# Binding an exposed nonpolar edge on an MD-2-related lipid-recognition protein

How can a small helical protein cover greasy side chains while satisfying the backbone and charged groups between them? This site on an MD-2-related lipid-recognition domain-containing protein from Opisthorchiidae poses that problem. All structures and binding outcomes here are computed, and none is an experimental finding.

Target sequence: MITPVHRSLLLIATAFLYADAVDVQYTDCGSTIPVGEVTVEPCPSLPCELPRGGKTKFGIQFQPDQDAGYLGQVEARTVVWGMAVPISLDSTQICGHVHPKCPLKPGQWYTYSRTIHINKSYSRMTVPLQWLLMDSNGNLMVCVEIQVEIV

Starting binder, 65 residues: DLDFFFDPFRPYLPDEFQREHAPEQEDLKRRFAAQGGRFDPRDMRRFRELQERFYREYRRRVFGQ

The target presents Val80, Met83, Val85 and Pro86 on strands, Trp81 on the connecting loop, and the charged Glu75 and Arg77 nearby. The binder meets them mainly with helices 1 and 3. Each variant is compared with the parent, the best design so far.

## 1. Arg48Glu + Phe63Trp

Our model suggests that Arg48Glu + Phe63Trp severely hinders recognition of the target. In the parent's helix 3, Arg48 hydrogen-bonds to the backbone of target Trp81 and touches Met83, while Phe63 rests against target Gln73, Val74, Glu75, Thr92 and Met134. The variant has no reliable pose. The charge reversal or the larger ring could be responsible.

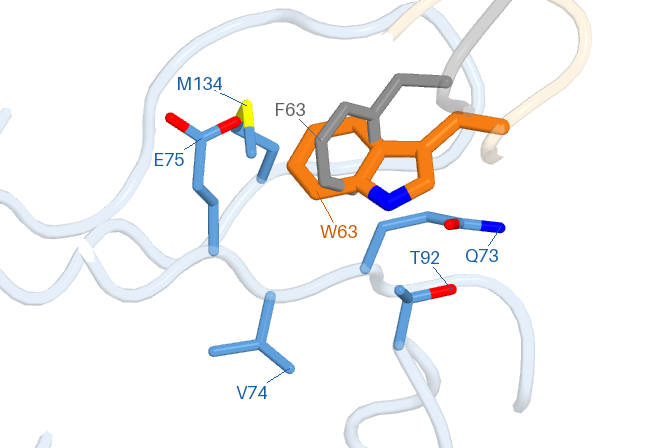
Phe63Trp beside target Gln73, Val74, Glu75, Thr92 and Met134, with the old side chain gray, the new one orange and target residues blue. Here and below, any dashes link polar atoms that lie close in one sampled model; some don't hold up in repeat predictions, and the text doesn't count them.

## 2. Phe32Val + Arg48Tyr

Relative to the parent, Phe32Val + Arg48Tyr is predicted to bind better. In helix 2, Val32 gives up the ring's contact with target Trp81, and Tyr48 keeps target Met83 but loses the backbone hydrogen bond. Helix 1 gains contacts with target Val80, Met83 and Pro86, which may outweigh these and other losses. This variant becomes the parent.

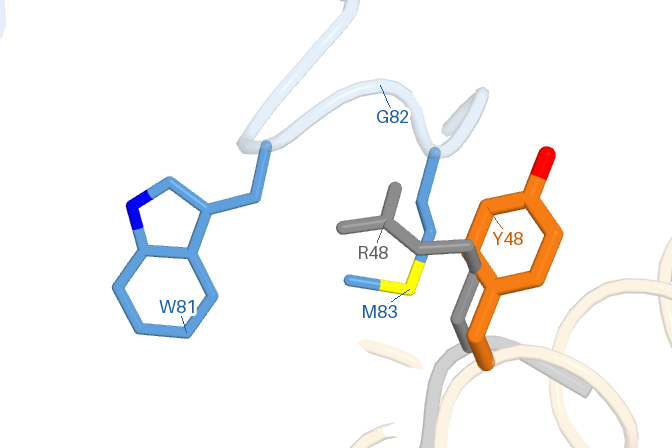
Arg48Tyr beside target Trp81, Gly82 and Met83.

## 3. Phe4Ile + Tyr12Glu + Arg59Tyr + Phe63Glu

With Phe4Ile + Tyr12Glu + Arg59Tyr + Phe63Glu in place, the binder is predicted to fall far below the parent. In the parent, Phe4 of helix 1 covers target Val80, Val85, Tyr122 and Met125, loop residue Tyr12 hydrogen-bonds to target Ser88, and Arg59 of helix 3 pairs with target Glu75. Removing that salt bridge and putting a carboxylate at position 63, near Glu75, may be costly, but no dependable pose emerges.

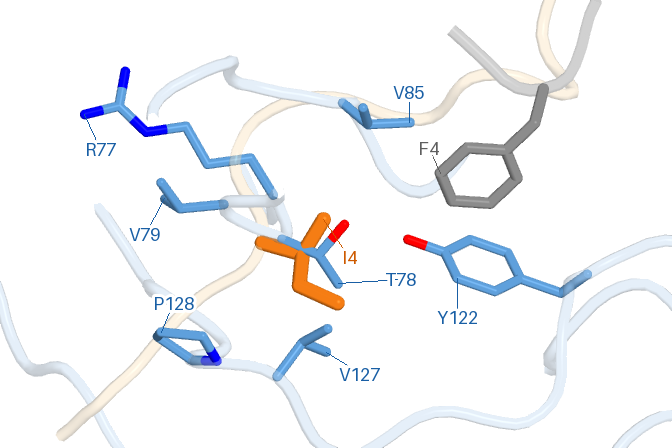
Phe4Ile, laid onto the parent's pose, near target residues including Val85 and Tyr122.

## 4. Gln51Ile + Gln65His

The modelled complex bearing Gln51Ile + Gln65His is likely looser than the parent's. Ile51 in helix 3 still touches target Met83 but cannot supply glutamine's hydrogen bond to the Ala84 backbone. At the binder's C terminus, His65 touches target Gly138 without the former hydrogen bond. Leaving backbone groups without partners plausibly contributes to the loss.

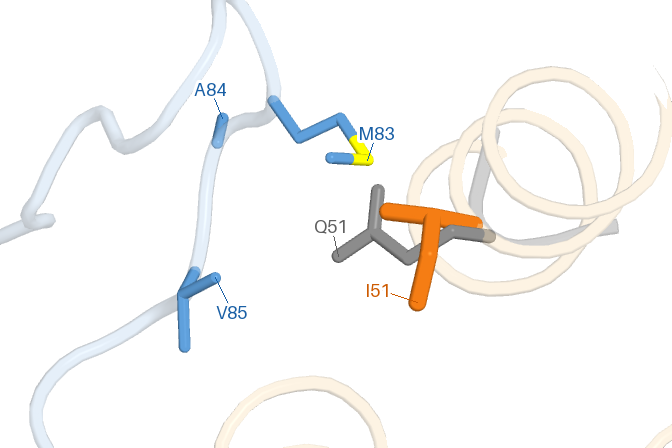
Gln51Ile beside target Met83, Ala84 and Val85.

## 5. Pro8Ala + Val32Phe + Tyr48Arg + Glu52Asp

Due to Pro8Ala + Val32Phe + Tyr48Arg + Glu52Asp, the predicted interaction is reinforced. The two reversions restore Phe32's packing and Arg48's hydrogen bond at target Trp81, which binder Leu2 now also reaches. Ala8 keeps target Pro86, loses Val85 and may steady helix 1 by replacing proline. Position 52 has no consistent target contact before or after. The credit cannot be divided, and all four mutations enter the new parent.

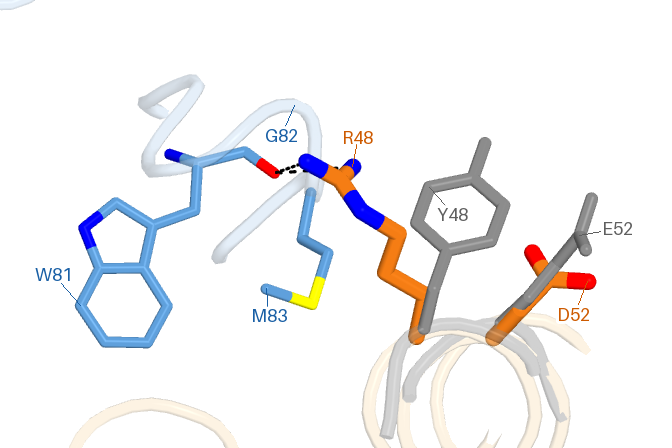
Tyr48Arg and Glu52Asp, shown with target Trp81, Gly82 and Met83.

## 6. Arg48Glu + Gln51Tyr

Our model suggests that Arg48Glu + Gln51Tyr leaves recognition about the same. Glu48 loses the hydrogen bond to target Trp81 and only grazes Met83. Tyr51 preserves the bond to the target's Ala84 backbone and packs against both Met83 and Ala84, perhaps compensating. Glu48 is tolerable here, which casts suspicion on Trp63 in variant 1. The parent is retained.

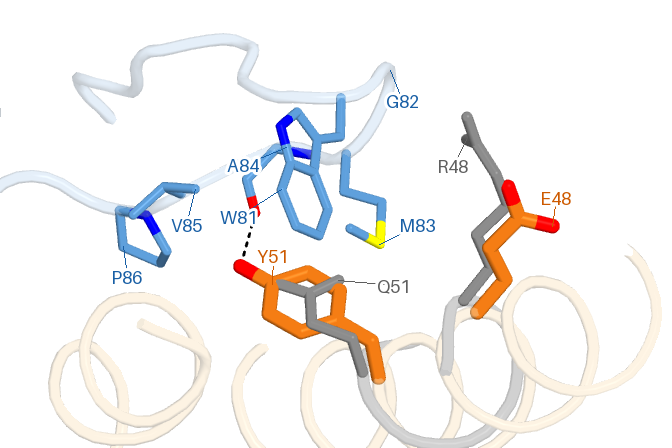
Gln51Tyr and Arg48Glu along the target stretch from Trp81 to Pro86.

## 7. Phe9Trp + Tyr55Arg

Relative to the parent, Phe9Trp + Tyr55Arg is predicted to bind worse. Trp9 in helix 1 keeps the contact with target Pro86. In helix 3, Tyr55 hydrogen-bonds to target Glu75 and Arg77 while packing against Glu75, Ala84 and Pro86. Arg55 forms a salt bridge with Glu75 but loses the packing and brings positive charge close to Arg77. Binder Gln51 also loses its hydrogen bond. A neutral ring may suit this mixed-charge patch better.

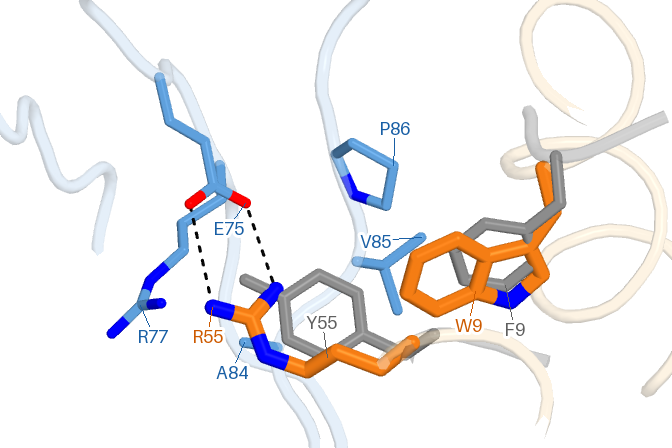
Tyr55Arg and Phe9Trp beside target Glu75, Arg77, Ala84, Val85 and Pro86.

## 8. Phe5Tyr + Ala8Lys + Phe32Tyr + Gln51Asn

With Phe5Tyr + Ala8Lys + Phe32Tyr + Gln51Asn in place, the binder is expected to underperform the parent by a wide margin. Tyr5 keeps target Val80, Trp81 and Met83 and adds Val85, while Tyr32 and Asn51 preserve their predecessors' contacts. Lys8 trades target Pro86 for Val85, Tyr122 and a hydrogen bond to Ser121. Binder Leu2 loses Trp81 and Phe4 loses Val80. These contacts hardly explain so large a drop, though burying new polar groups may contribute.

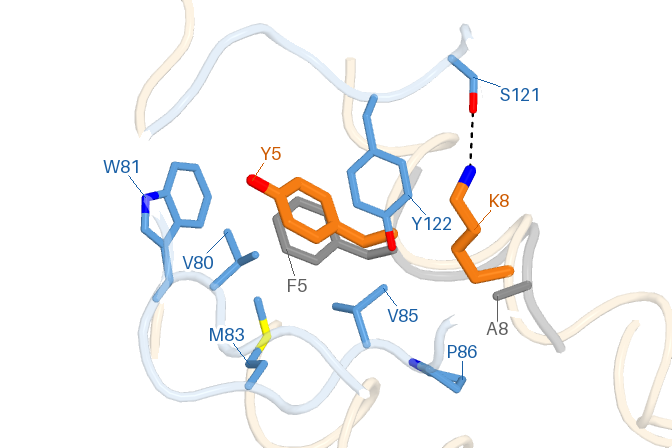
Phe5Tyr and Ala8Lys near target residues including Val80, Trp81, Val85, Ser121 and Tyr122.

## 9. Tyr55Val

The modelled complex bearing Tyr55Val is likely far looser than the parent's. The short valine makes neither hydrogen bond to target Glu75 and Arg77 and touches only Val85. The pose shifts, and binder Ala8, Tyr12 and Arg48 lose contacts too. This single mutation suggests that tyrosine's reach and hydroxyl help position the whole binder.

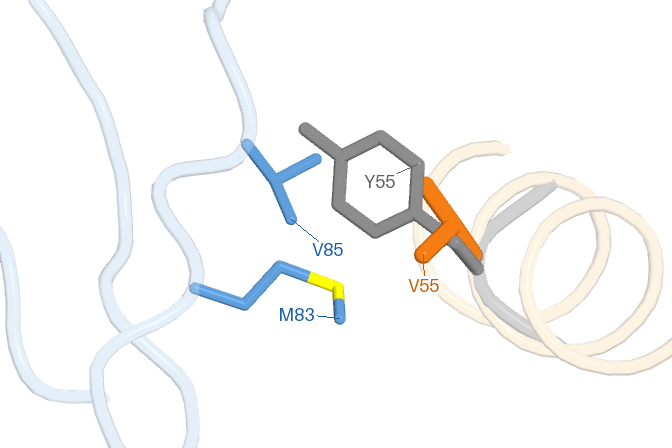
Tyr55Val beside target Met83 and Val85, with the parent laid onto the new pose.

## 10. Phe5Trp + Phe9Ala + Val62His + Phe63Arg

Due to Phe5Trp + Phe9Ala + Val62His + Phe63Arg, the predicted interaction is severely undermined, and no reliable pose remains. The mutations enlarge the ring beside target Val80, Trp81 and Met83 and remove one that covers Pro86. In helix 3 they replace Val62, which grazes target Gln73 and Thr92, and the neighbouring Phe63 with polar residues. Disturbed packing in both helices is a plausible cause.

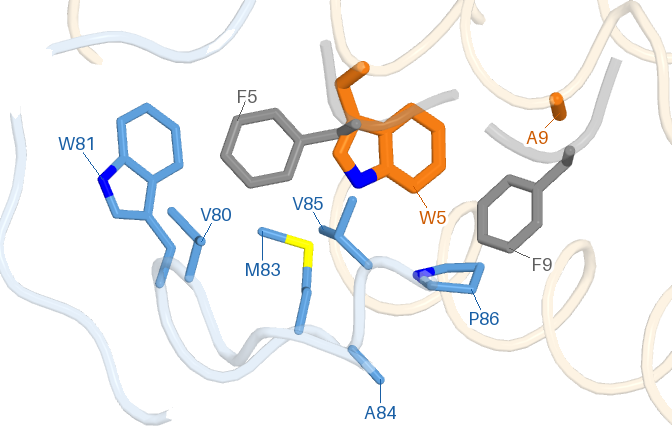
Phe5Trp and Phe9Ala, laid onto the parent's pose, near target Val80, Trp81 and Met83 through Pro86.

## 11. Ala8Gln + Asp52Gln

Our model suggests that Ala8Gln + Asp52Gln has no clear effect on recognition. Gln8 keeps target Pro86 and extends to Val85 and Tyr122, while position 52 still lacks a stable target contact. The added contacts bring no evident benefit, so the parent stays.

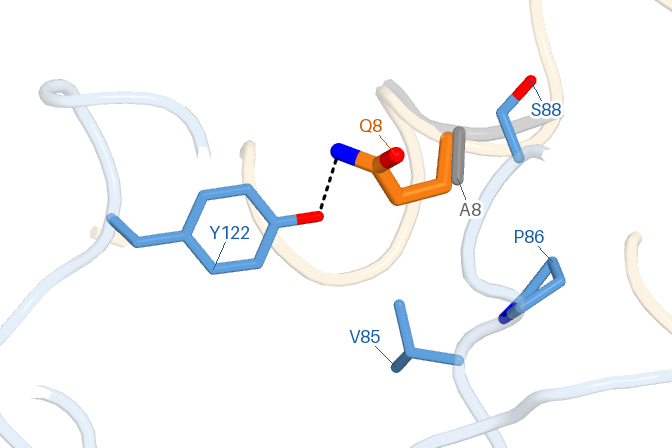
Ala8Gln beside target Val85, Pro86, Ser88 and Tyr122.

## 12. Arg48Met

Relative to the parent, Arg48Met is predicted to bind about the same. Methionine keeps the packing against target Met83 but loses the hydrogen bond to the Trp81 backbone. That bond and the positive charge therefore seem dispensable. The parent keeps Arg48.

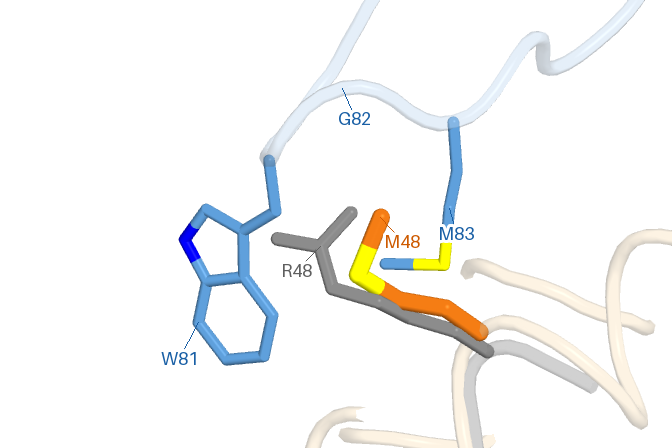
Arg48Met beside target Trp81, Gly82 and Met83.

## 13. Gln18Phe

With Gln18Phe in place, the binder is predicted to outbind the parent. Neither side chain at this helix 2 position contacts the target consistently, so the effect is presumably indirect, perhaps through the binder's own packing. Binder Tyr58 gains packing and a hydrogen bond with target Glu75, but the same bond appears in variants 6 and 7 without an overall gain. Phe18 is carried forward.

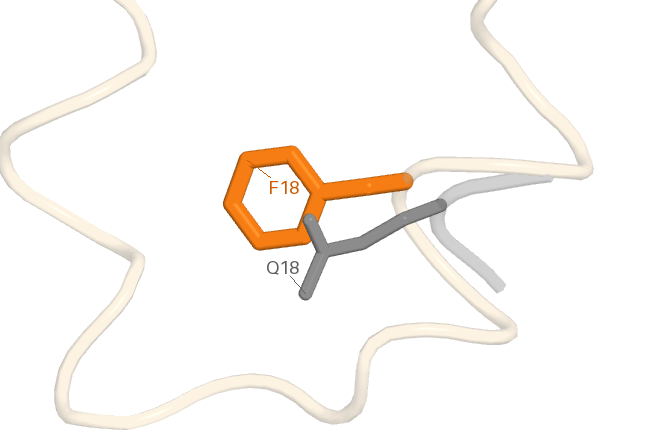
Gln18Phe, with no target residue close enough to be drawn.

## 14. Gln51Arg + Tyr55Glu

The modelled complex bearing Gln51Arg + Tyr55Glu is likely looser than the parent's. Arg51 maintains the contact with target Met83 and the hydrogen bond to the Ala84 backbone. Glu55 loses both bonds to target Glu75 and Arg77 and only brushes Ala84. Binder Met44, Arg48 and Gln65 also lose contacts. Given variant 9, the missing tyrosine is the likelier cause.

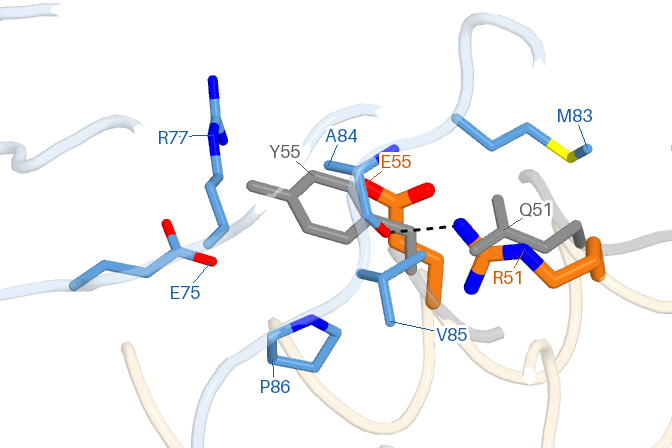
Gln51Arg and Tyr55Glu beside target Glu75, Arg77 and Met83 through Pro86.

## 15. Phe5Met + Gln65Asn

After Phe5Met + Gln65Asn, the predicted interaction is essentially undisturbed. Met5 keeps target Val80 and Met83 and exchanges Trp81 for Val85, suggesting that a flexible nonpolar chain can replace the ring. Asn65 loses the hydrogen bond to target Gly138, while binder Asp1 and Phe4 gain contacts with Ser123. This points to position 51 as the likelier problem in variant 4. The parent is unchanged.

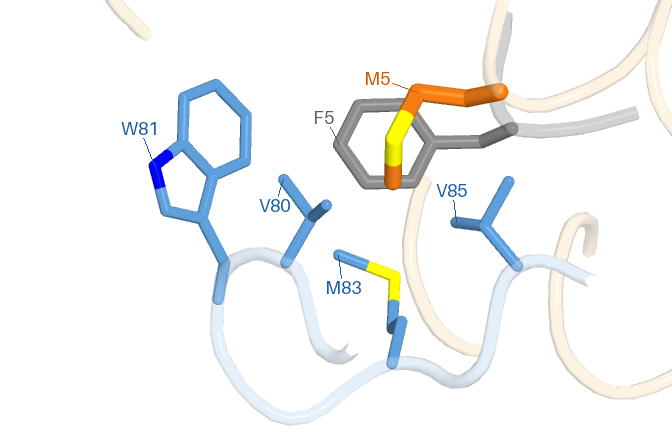
Phe5Met beside target Val80, Trp81, Met83 and Val85.

## 16. Phe32His

Our model suggests that Phe32His makes little difference to recognition. The smaller, more polar ring barely reaches target Trp81. Binder Leu2, Phe5, Met44 and Phe47 also surround that tryptophan, which may explain the tolerance here and for valine in variant 2. The parent keeps Phe32.

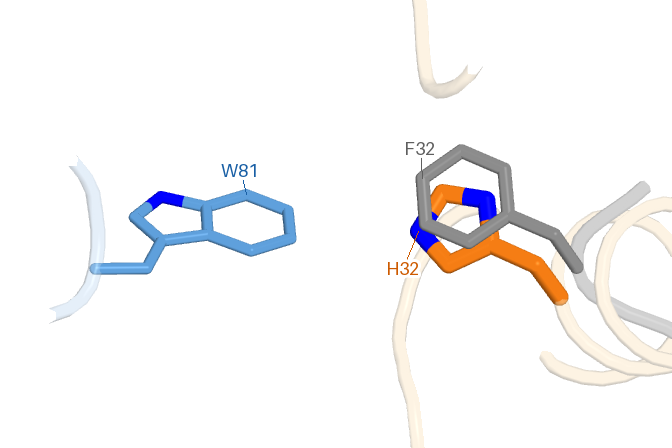
Phe32His beside target Trp81.

## 17. Phe4Tyr + Phe5Asp + Phe9Ala + Phe47Ile

Relative to the parent, Phe4Tyr + Phe5Asp + Phe9Ala + Phe47Ile is predicted to bind far worse, and it yields no dependable pose. The three helix 1 phenylalanines cover target Val80, Trp81, Met83, Val85, Pro86 and Tyr122, and Phe47 covers Trp81 and Met83 from helix 3. Shrinking this nonpolar face while inserting a carboxylate probably accounts for the loss, although no mutation is isolated.

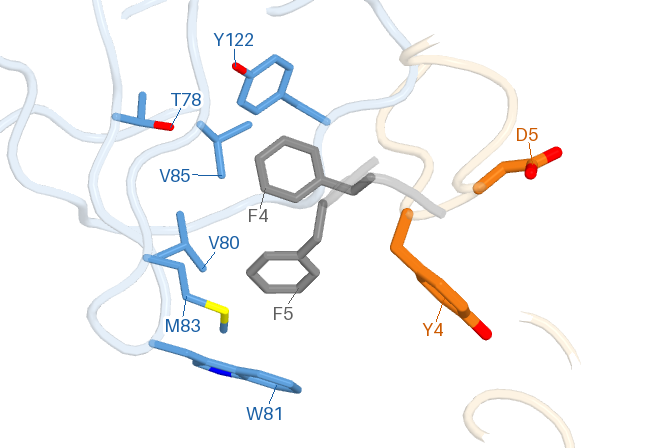
Phe4Tyr and Phe5Asp, laid onto the parent's pose, near target residues including Val80, Trp81, Met83, Val85 and Tyr122.

## What the target wants from a binder

The best design is variant 13, which differs from the start by Pro8Ala + Gln18Phe + Glu52Asp. It is predicted to bind far better than the start, with a confidently modelled interface, although only Ala8 among the three consistently touches the target.

Final binder: DLDFFFDAFRPYLPDEFFREHAPEQEDLKRRFAAQGGRFDPRDMRRFRELQDRFYREYRRRVFGQ

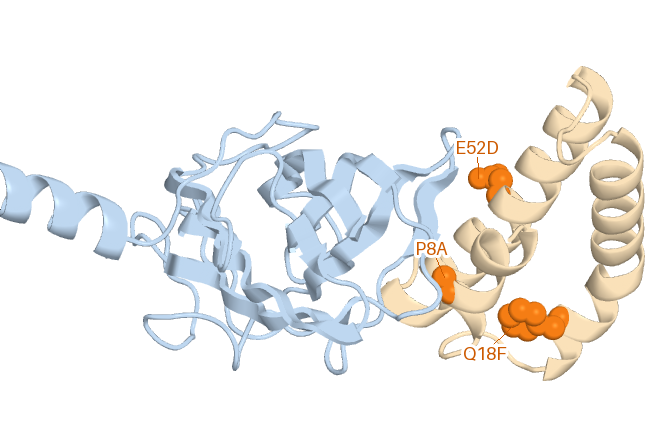
The final complex, with the target pale blue, the binder pale orange and side chains that differ from the start as orange spheres.

The predictions most clearly favor tyrosine at binder position 55, where a neutral ring packs on the target and hydrogen-bonds to both Glu75 and Arg77. Binder Tyr58 and Arg59 also engage Glu75. Position 51 seems to need a hydrogen-bonding partner for the target's Ala84 backbone, such as glutamine or tyrosine, though keeping that bond does not guarantee a good outcome.

They also favor large nonpolar side chains at binder positions 4, 5, 9 and 47, covering the target from Val80 to Pro86, and phenylalanine at 63. This evidence comes from combined mutations, and methionine can serve at position 5. Positions 32, 48, 52 and 65 are more permissive, while position 18 shows that a residue away from the target can matter.

The changes to avoid, according to the predictions, are short or charged replacements for Tyr55, polar or charged groups within the nonpolar face, and the removal of several of its rings at once.